Designing a nanobody against an amino acid adenylation protein

The starting design is a 119-residue nanobody that sits against helices of an amino acid adenylation protein from Gammaproteobacteria. All structures and binding outcomes described here are computed predictions, and none comes from an assay.

Target: MKYQFCTTNALTKWLKTDLPRLPAEPGKQVGVNSITSTAEQMSWQLHIIENSYGSWHKTIIATEANSRFTVFIPVDLLMTPDQLTKRLQMEWQYVLAETLQLHSDMPRSDIAFLLSNLSDVSFETEWVKNTDLSVNGHIGDAGLWLTQTLADKRRAELSPELALELAVYLNTQPKRVQKKARFIPAEKLLEYCHTLDGAGQPSTQDEKCTDLLQPGGNVVYLKDFKP

Starting nanobody: QVQLAETGGGLVQPGGARTLSCAASESIYPILVMGWYRQAPGKPRELVAEIEDDGTTNYGDSLKGRFTISRDNAANTVNLQMNNLAPEDTALYYCNATQKPYGRTIFYWGQGTQVTVSS

Co-folded model of the target and the binder:
Amino acid sequence: MKYQFCTTNALTKWLKTDLPRLPAEPGKQVGVNSITSTAEQMSWQLHIIENSYGSWHKTIIATEANSRFTVFIPVDLLMTPDQLTKRLQMEWQYVLAETLQLHSDMPRSDIAFLLSNLSDVSFETEWVKNTDLSVNGHIGDAGLWLTQTLADKRRAELSPELALELAVYLNTQPKRVQKKARFIPAEKLLEYCHTLDGAGQPSTQDEKCTDLLQPGGNVVYLKDFKP
Amino acid sequence: QVQLAETGGGLVQPGGARTLSCAASESIYPILVMGWYRQAPGKPRELVAEIEDDGTTNYGDSLKGRFTISRDNAANTVNLQMNNLAPEDTALYYCNATQKPYGRTIFYWGQGTQVTVSS
């Protein structure tokens, strides 16, 4: 498996590293490709915002390409791409686990097995400069909501607890892409996780997910993802 | 990071009893849930019993009444008293613990301890 982390210009500048641009498909502009997660690659759009105008408190917003599953990473100090990779991997799995505990019928044991199976998946990491305009539009909306929430609370710093709470709420709200049927980001991400080797079954047994599940199929509610 | 150390496994005769013990390493975050899971050869891992820091217990469906879970919060230890053991209780028994730092649920697993009921 490979992570593909796509950075906006603002995030690339904040990272202070030279990232290659994602090559354009024929007839497309370099660095603005649409991104998609597949059985071999999990693709994320990343952006950074100031928590309020002129604030040195910043938040990285990461959104998974297919599910629009979104996480918030409060940052005050520079991080390397390797450090951010570890932080993102931990955060999206923790947000998914918390969302399933609060908004699904999955037993605690099945959630623990899901995370254990995900830990068996080997991820390589690719960092590229690219902005999927559709995915980044969802990030923009999430960013506005975050800054307004902090303003209403009269706070510039995003606490780890609030970052989790906002992500859990956002990932249970219906989304639509390109006039297709609405879906729940957490449900769609869970469905994707079941297609990954070592993540599709409860327990440590050698049961593989079937490759017969089609991405973008019927909407699946969280209560219907029982092992 | 929390480390879990299981003890008390081994060979037991049918109808016998055994106590499994698990100790969690020190941590600045409270351990909210401790418990035991088991996995027999060729079967999925299943819940045996779990206990919350307030003493609330939950037992696996087929195990209630023969097994008793208890916890010492000061020592961060959990014990599983197993009575009237049968060959079907032969499995690798895993300690599990749950923390929730900053609202994020983390599951820890022990390496497992083997319980074998001779047949």

Numbering is sequential along each chain, rather than by an antibody scheme. The nanobody's third binding loop, CDR3, supplies much of the interface. Its Lys100 and Arg104 form salt bridges with target Glu98 and Glu91, respectively, while Tyr102, Thr105, Ile106 and Phe107 lie against the surrounding surface. Target Arg108 meets binder Val33, Glu50, Thr98 and Phe107, and the nanobody's framework covers target Ser109 and Phe113. Each mutant is made from, and compared with, the best design so far, called the parent.

1. What does Tyr102→Asp + Ile106→Val do to the starting design? Prediction: the mutant comes out behind, and the parent stays. In the parent, these CDR3 residues rest against target Glu161 and Tyr94, respectively, but the mutant cannot be placed reliably. Aspartate may repel the glutamate, and the shorter valine may cover the tyrosine less well, though the two effects cannot be separated.

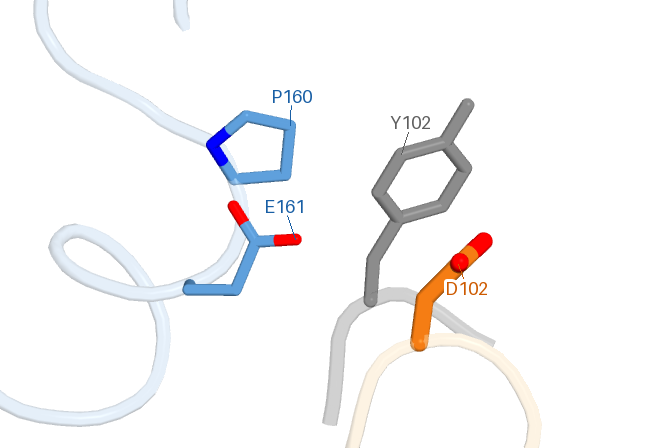
Tyr102→Asp is shown near target Pro160 and Glu161, with the old side chain gray, the new one orange and target residues blue. Here and below, any dashes link polar atoms that lie close in one sampled model; the discussion ignores those that don't recur across predictions.

2. How does Thr98→Ser, near the start of CDR3, fare? Prediction: it comes out far ahead and becomes the parent. Serine keeps the hydroxyl group, and the hydrogen bond to target Arg108 persists. The nanobody shifts, and its Arg104 stops packing against target Pro160. Dropping threonine's methyl group may let the loop settle more comfortably, but the contacts alone do not explain so large a gain.

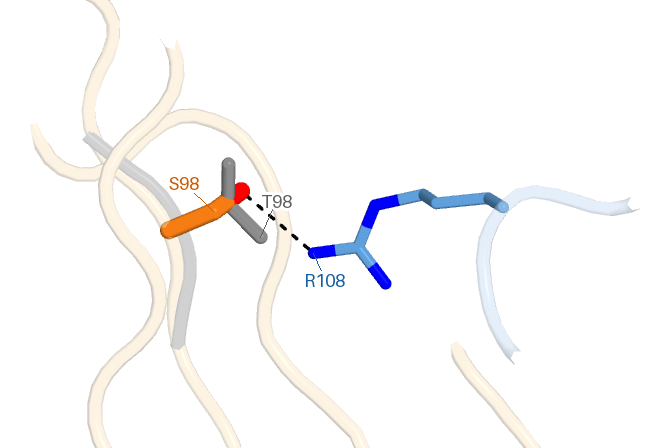
Thr98→Ser is shown beside target Arg108, with the old binder overlaid on the new pose.

3. What follows from Ile106→Met, an exchange of one hydrophobic side chain for another? Prediction: this mutant falls far behind and is set aside. Isoleucine lies against target Tyr94, whereas methionine leaves the binding arrangement uncertain. A compact, branched side chain probably fits the aromatic ring better than a long, flexible one.

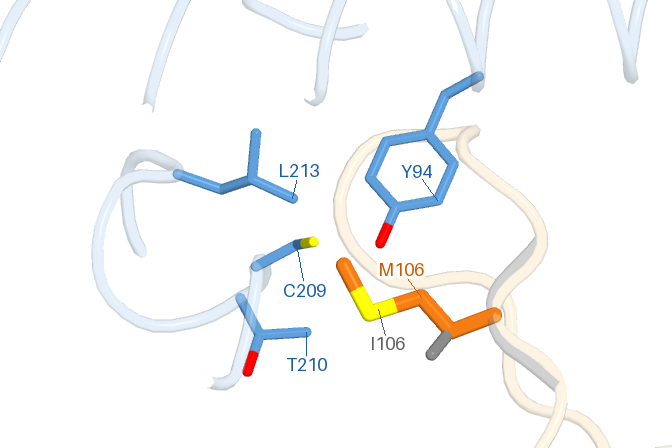
Ile106→Met is overlaid on the parent's pose, with target Tyr94, Cys209, Thr210 and Leu213.

4. What happens with Tyr29→Phe, in CDR1? Prediction: the mutant comes out far behind, so Tyr29 remains. That tyrosine has no consistent contact with the target, yet without its hydroxyl no dependable complex emerges. The contacts offer no explanation, although the hydroxyl might help support the nanobody's own loop structure.

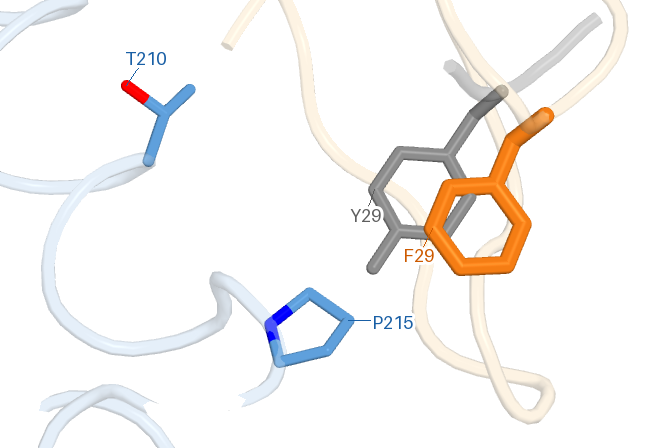
Tyr29→Phe is shown with target Thr210 and Pro215.

5. Where does Phe107→Ile leave the design? Prediction: far behind the parent, which is retained. The CDR3 phenylalanine nestles among target Arg108, Ile111, Ala112 and Leu115, along one face of a helix. With isoleucine, the nanobody has no clear placement. This largely hydrophobic patch seems to need the breadth of a ring, which the smaller side chain cannot supply.

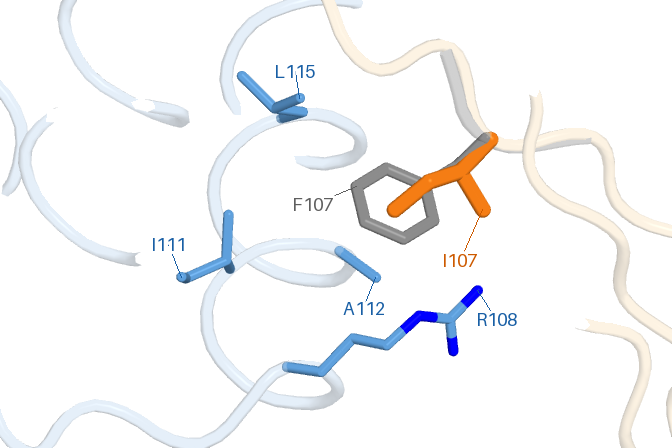
Phe107→Ile is overlaid on the parent's pose, with target Arg108, Ile111, Ala112 and Leu115.

6. What is the effect of shortening a CDR3 side chain with Gln99→Asn? Prediction: the mutant comes out ahead, and Asn99 joins Ser98 in the parent. Neither glutamine nor asparagine touches the target consistently, although the nanobody's position changes. The benefit may come indirectly from the shape of the loop, since no new contact accounts for it.

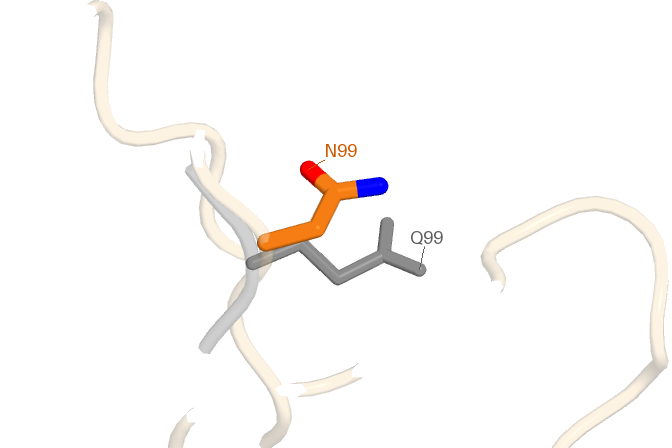
Gln99→Asn is shown with no target residue close enough to draw.

7. How does Lys100→Thr compare with this parent? Prediction: it lands far behind and is dropped. Lysine forms a salt bridge with target Glu98, while the threonine mutant finds no convincing fit. Threonine is short and neutral, so it probably lacks both the reach and the charge for that pairing.

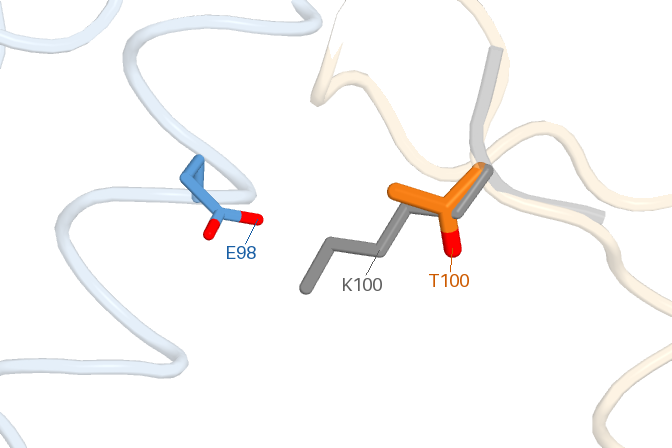
Lys100→Thr is overlaid on the parent's pose, beside target Glu98.

8. What about Ser98→Gln + Lys100→Ser? Prediction: the pair comes out far behind, leaving the parent unchanged. The substitutions replace the residues that hydrogen-bond to target Arg108 and pair with target Glu98, and the resulting complex is poorly defined. Losing the lysine could be enough, as mutant 7 suggests, so the effect of glutamine itself is unknown.

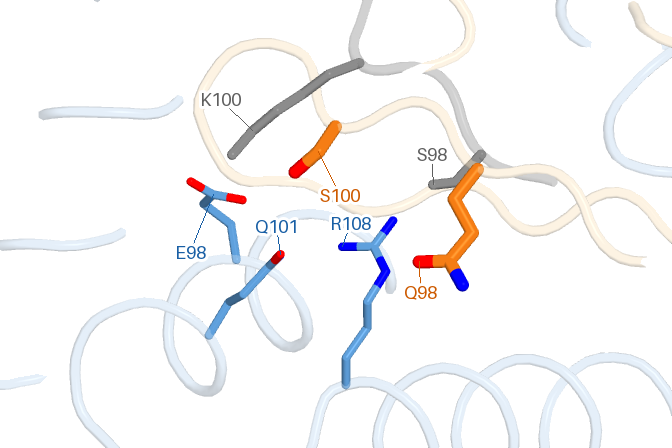
Ser98→Gln + Lys100→Ser is overlaid on the parent's pose, with target Glu98, Gln101 and Arg108.

9. How does the design respond to Ser98→Gln + Arg104→Asn? Prediction: it ends up far behind, and neither substitution is kept. The parent's Arg104 forms a salt bridge with target Glu91, hydrogen-bonds to the backbone of Pro160, and lies against Tyr94, Leu164 and Leu222, despite the like charge of target Arg87 nearby. The mutant has no trustworthy placement. Asparagine is probably too short to span this site and lacks the charge, while glutamine may also disturb the bond that Ser98 makes to target Arg108.

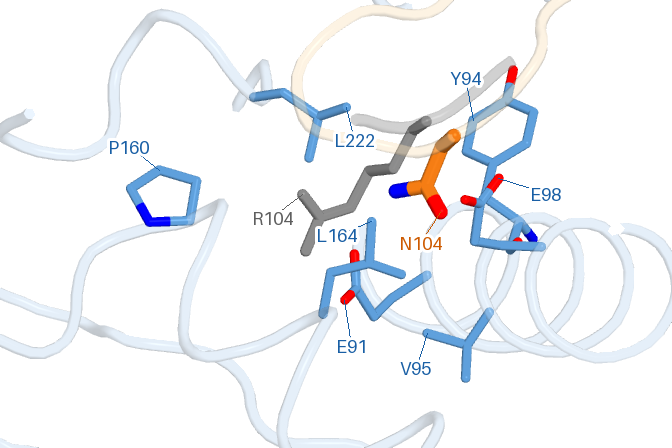
Arg104→Asn is overlaid on the parent's pose, among target residues including Glu91, Tyr94, Pro160 and Leu164.

10. What comes of the aromatic exchanges Tyr102→Phe + Tyr108→Trp, both in CDR3? Prediction: the mutant comes out far behind, so the parent stands. Binder Tyr102 leans on target Pro160 and Glu161, while binder Tyr108 has no lasting target contact. How the mutant would sit is unclear. The missing hydroxyl at 102, the extra bulk at 108, or both could be responsible.

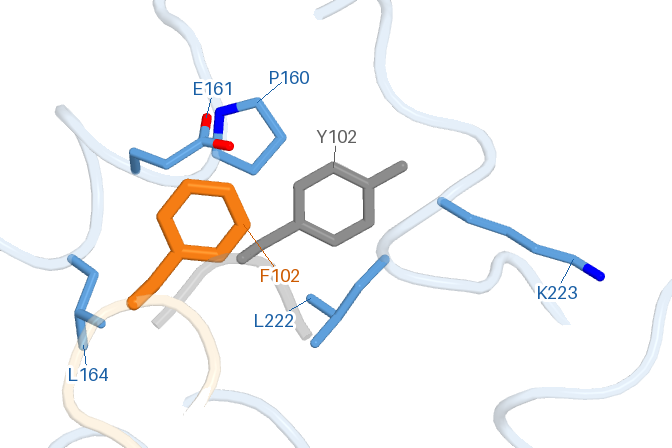
Tyr102→Phe is overlaid on the parent's pose, near target residues including Pro160, Glu161 and Leu164.

11. What does Arg104→Lys, which keeps the positive charge, do? Prediction: it puts the mutant far behind, and arginine stays. Lysine could in principle take over the salt bridge to target Glu91, yet no reliable arrangement appears. Charge alone thus seems insufficient. Arginine's flat guanidinium group may be needed to reach both Glu91 and the Pro160 backbone while the side chain lies along target Tyr94.

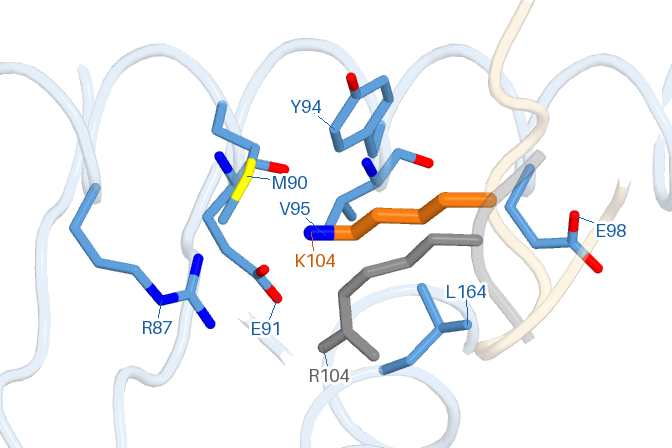
Arg104→Lys is overlaid on the parent's pose, among target residues including Arg87, Glu91, Tyr94 and Leu164.

12. What happens when Gly103→Phe adds a ring to CDR3? Prediction: the mutant comes out far behind and is not carried forward. Glycine only grazes target Glu98 and Leu164, whereas phenylalanine presses against Glu161, Leu164 and Glu165 as the nanobody moves. More contact need not mean a better fit: the ring may shield acidic groups from water, or the loop may depend on glycine's flexibility.

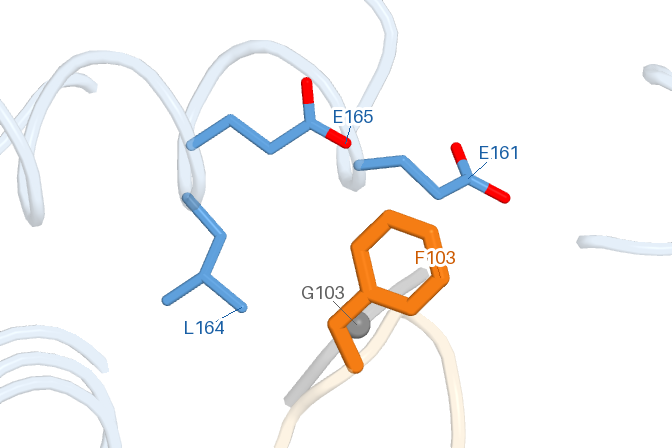
Gly103→Phe is shown with target Glu161, Leu164 and Glu165.

13. How does Ile28→Glu + Tyr102→His fare? Prediction: this pair comes out ahead, and both substitutions enter the parent. Position 28, in CDR1, makes no stable target contact before or after. Histidine preserves tyrosine's packing against target Pro160 and Glu161 and adds a hydrogen bond to Glu161. The nanobody shifts, and its Arg104 again rests against Pro160. The new bond is a plausible contributor, but neither substitution is tested alone, so neither can take the credit.

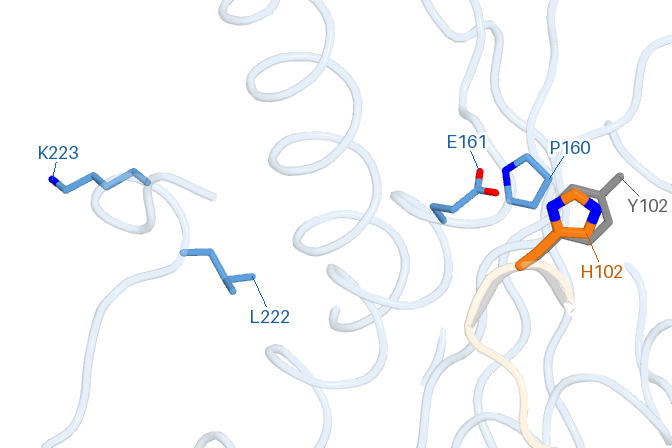
Tyr102→His is shown with target Pro160, Glu161, Leu222 and Lys223.

14. Where does Arg104→Glu + Phe107→Met place the mutant? Prediction: far behind, with the parent retained. Arginine's salt bridge to target Glu91 and phenylalanine's fit around target Ile111 and Leu115 give way to an uncertain complex. Glutamate likely repels Glu91, and methionine lacks the flat ring. Either could suffice, given mutants 5 and 11.

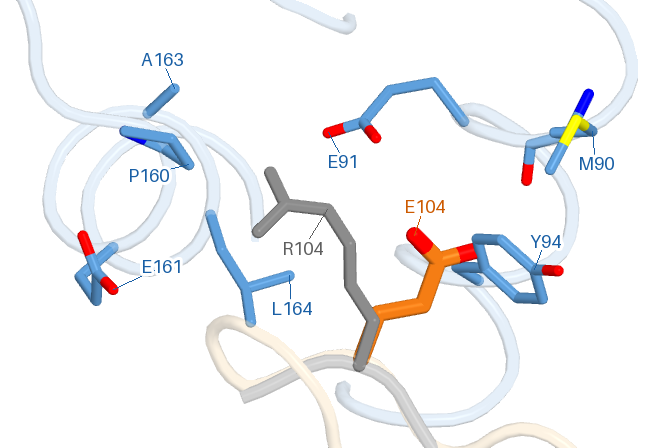
Arg104→Glu is overlaid on the parent's pose, among target residues including Glu91, Tyr94, Pro160 and Leu164.

The best design overall is mutant 13, which carries Ile28→Glu + Thr98→Ser + Gln99→Asn + Tyr102→His. It comes out far ahead of the starting design in the prediction, and its interface is modelled with confidence.

Final nanobody: QVQLAETGGGLVQPGGARTLSCAASESEYPILVMGWYRQAPGKPRELVAEIEDDGTTNYGDSLKGRFTISRDNAANTVNLQMNNLAPEDTALYYCNASNKPHGRTIFYWGQGTQVTVSS

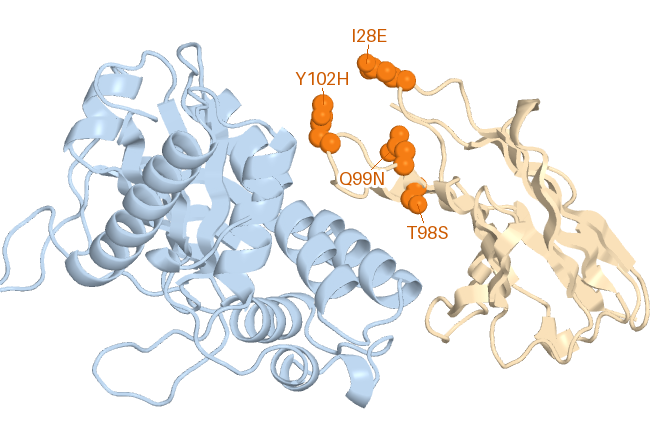
The final complex is shown with the target pale blue, the binder pale orange and the side chains that differ from the start as orange spheres.

Against this target, the predictions favor a CDR3 that combines specific polar contacts with closely fitted packing. The target's acidic residues are best met by lysine at binder position 100 for Glu98 and by arginine at 104 for Glu91. Histidine at 102 appears to suit target Glu161, although that evidence is shared with binder Glu28. For packing, the preferred side chains are branched Ile106 against target Tyr94 and aromatic Phe107 against the patch formed by target Ile111, Ala112 and Leu115.

Beside target Arg108, the predictions favor a small hydroxyl-bearing serine at binder position 98, with asparagine at 99 apparently helping indirectly. Other contacts persist but are untested: binder Val33 and Glu50 with target Arg108, binder Thr105 with target Gln101, and framework Tyr37 and Arg45 with target Phe113. The predictions argue against removing the positive charges at binder positions 100 and 104 or putting a bulky ring in place of Gly103. They also warn against assuming that a similar side chain will do, since conservative substitutions at binder positions 29, 104 and 106 all come out far behind.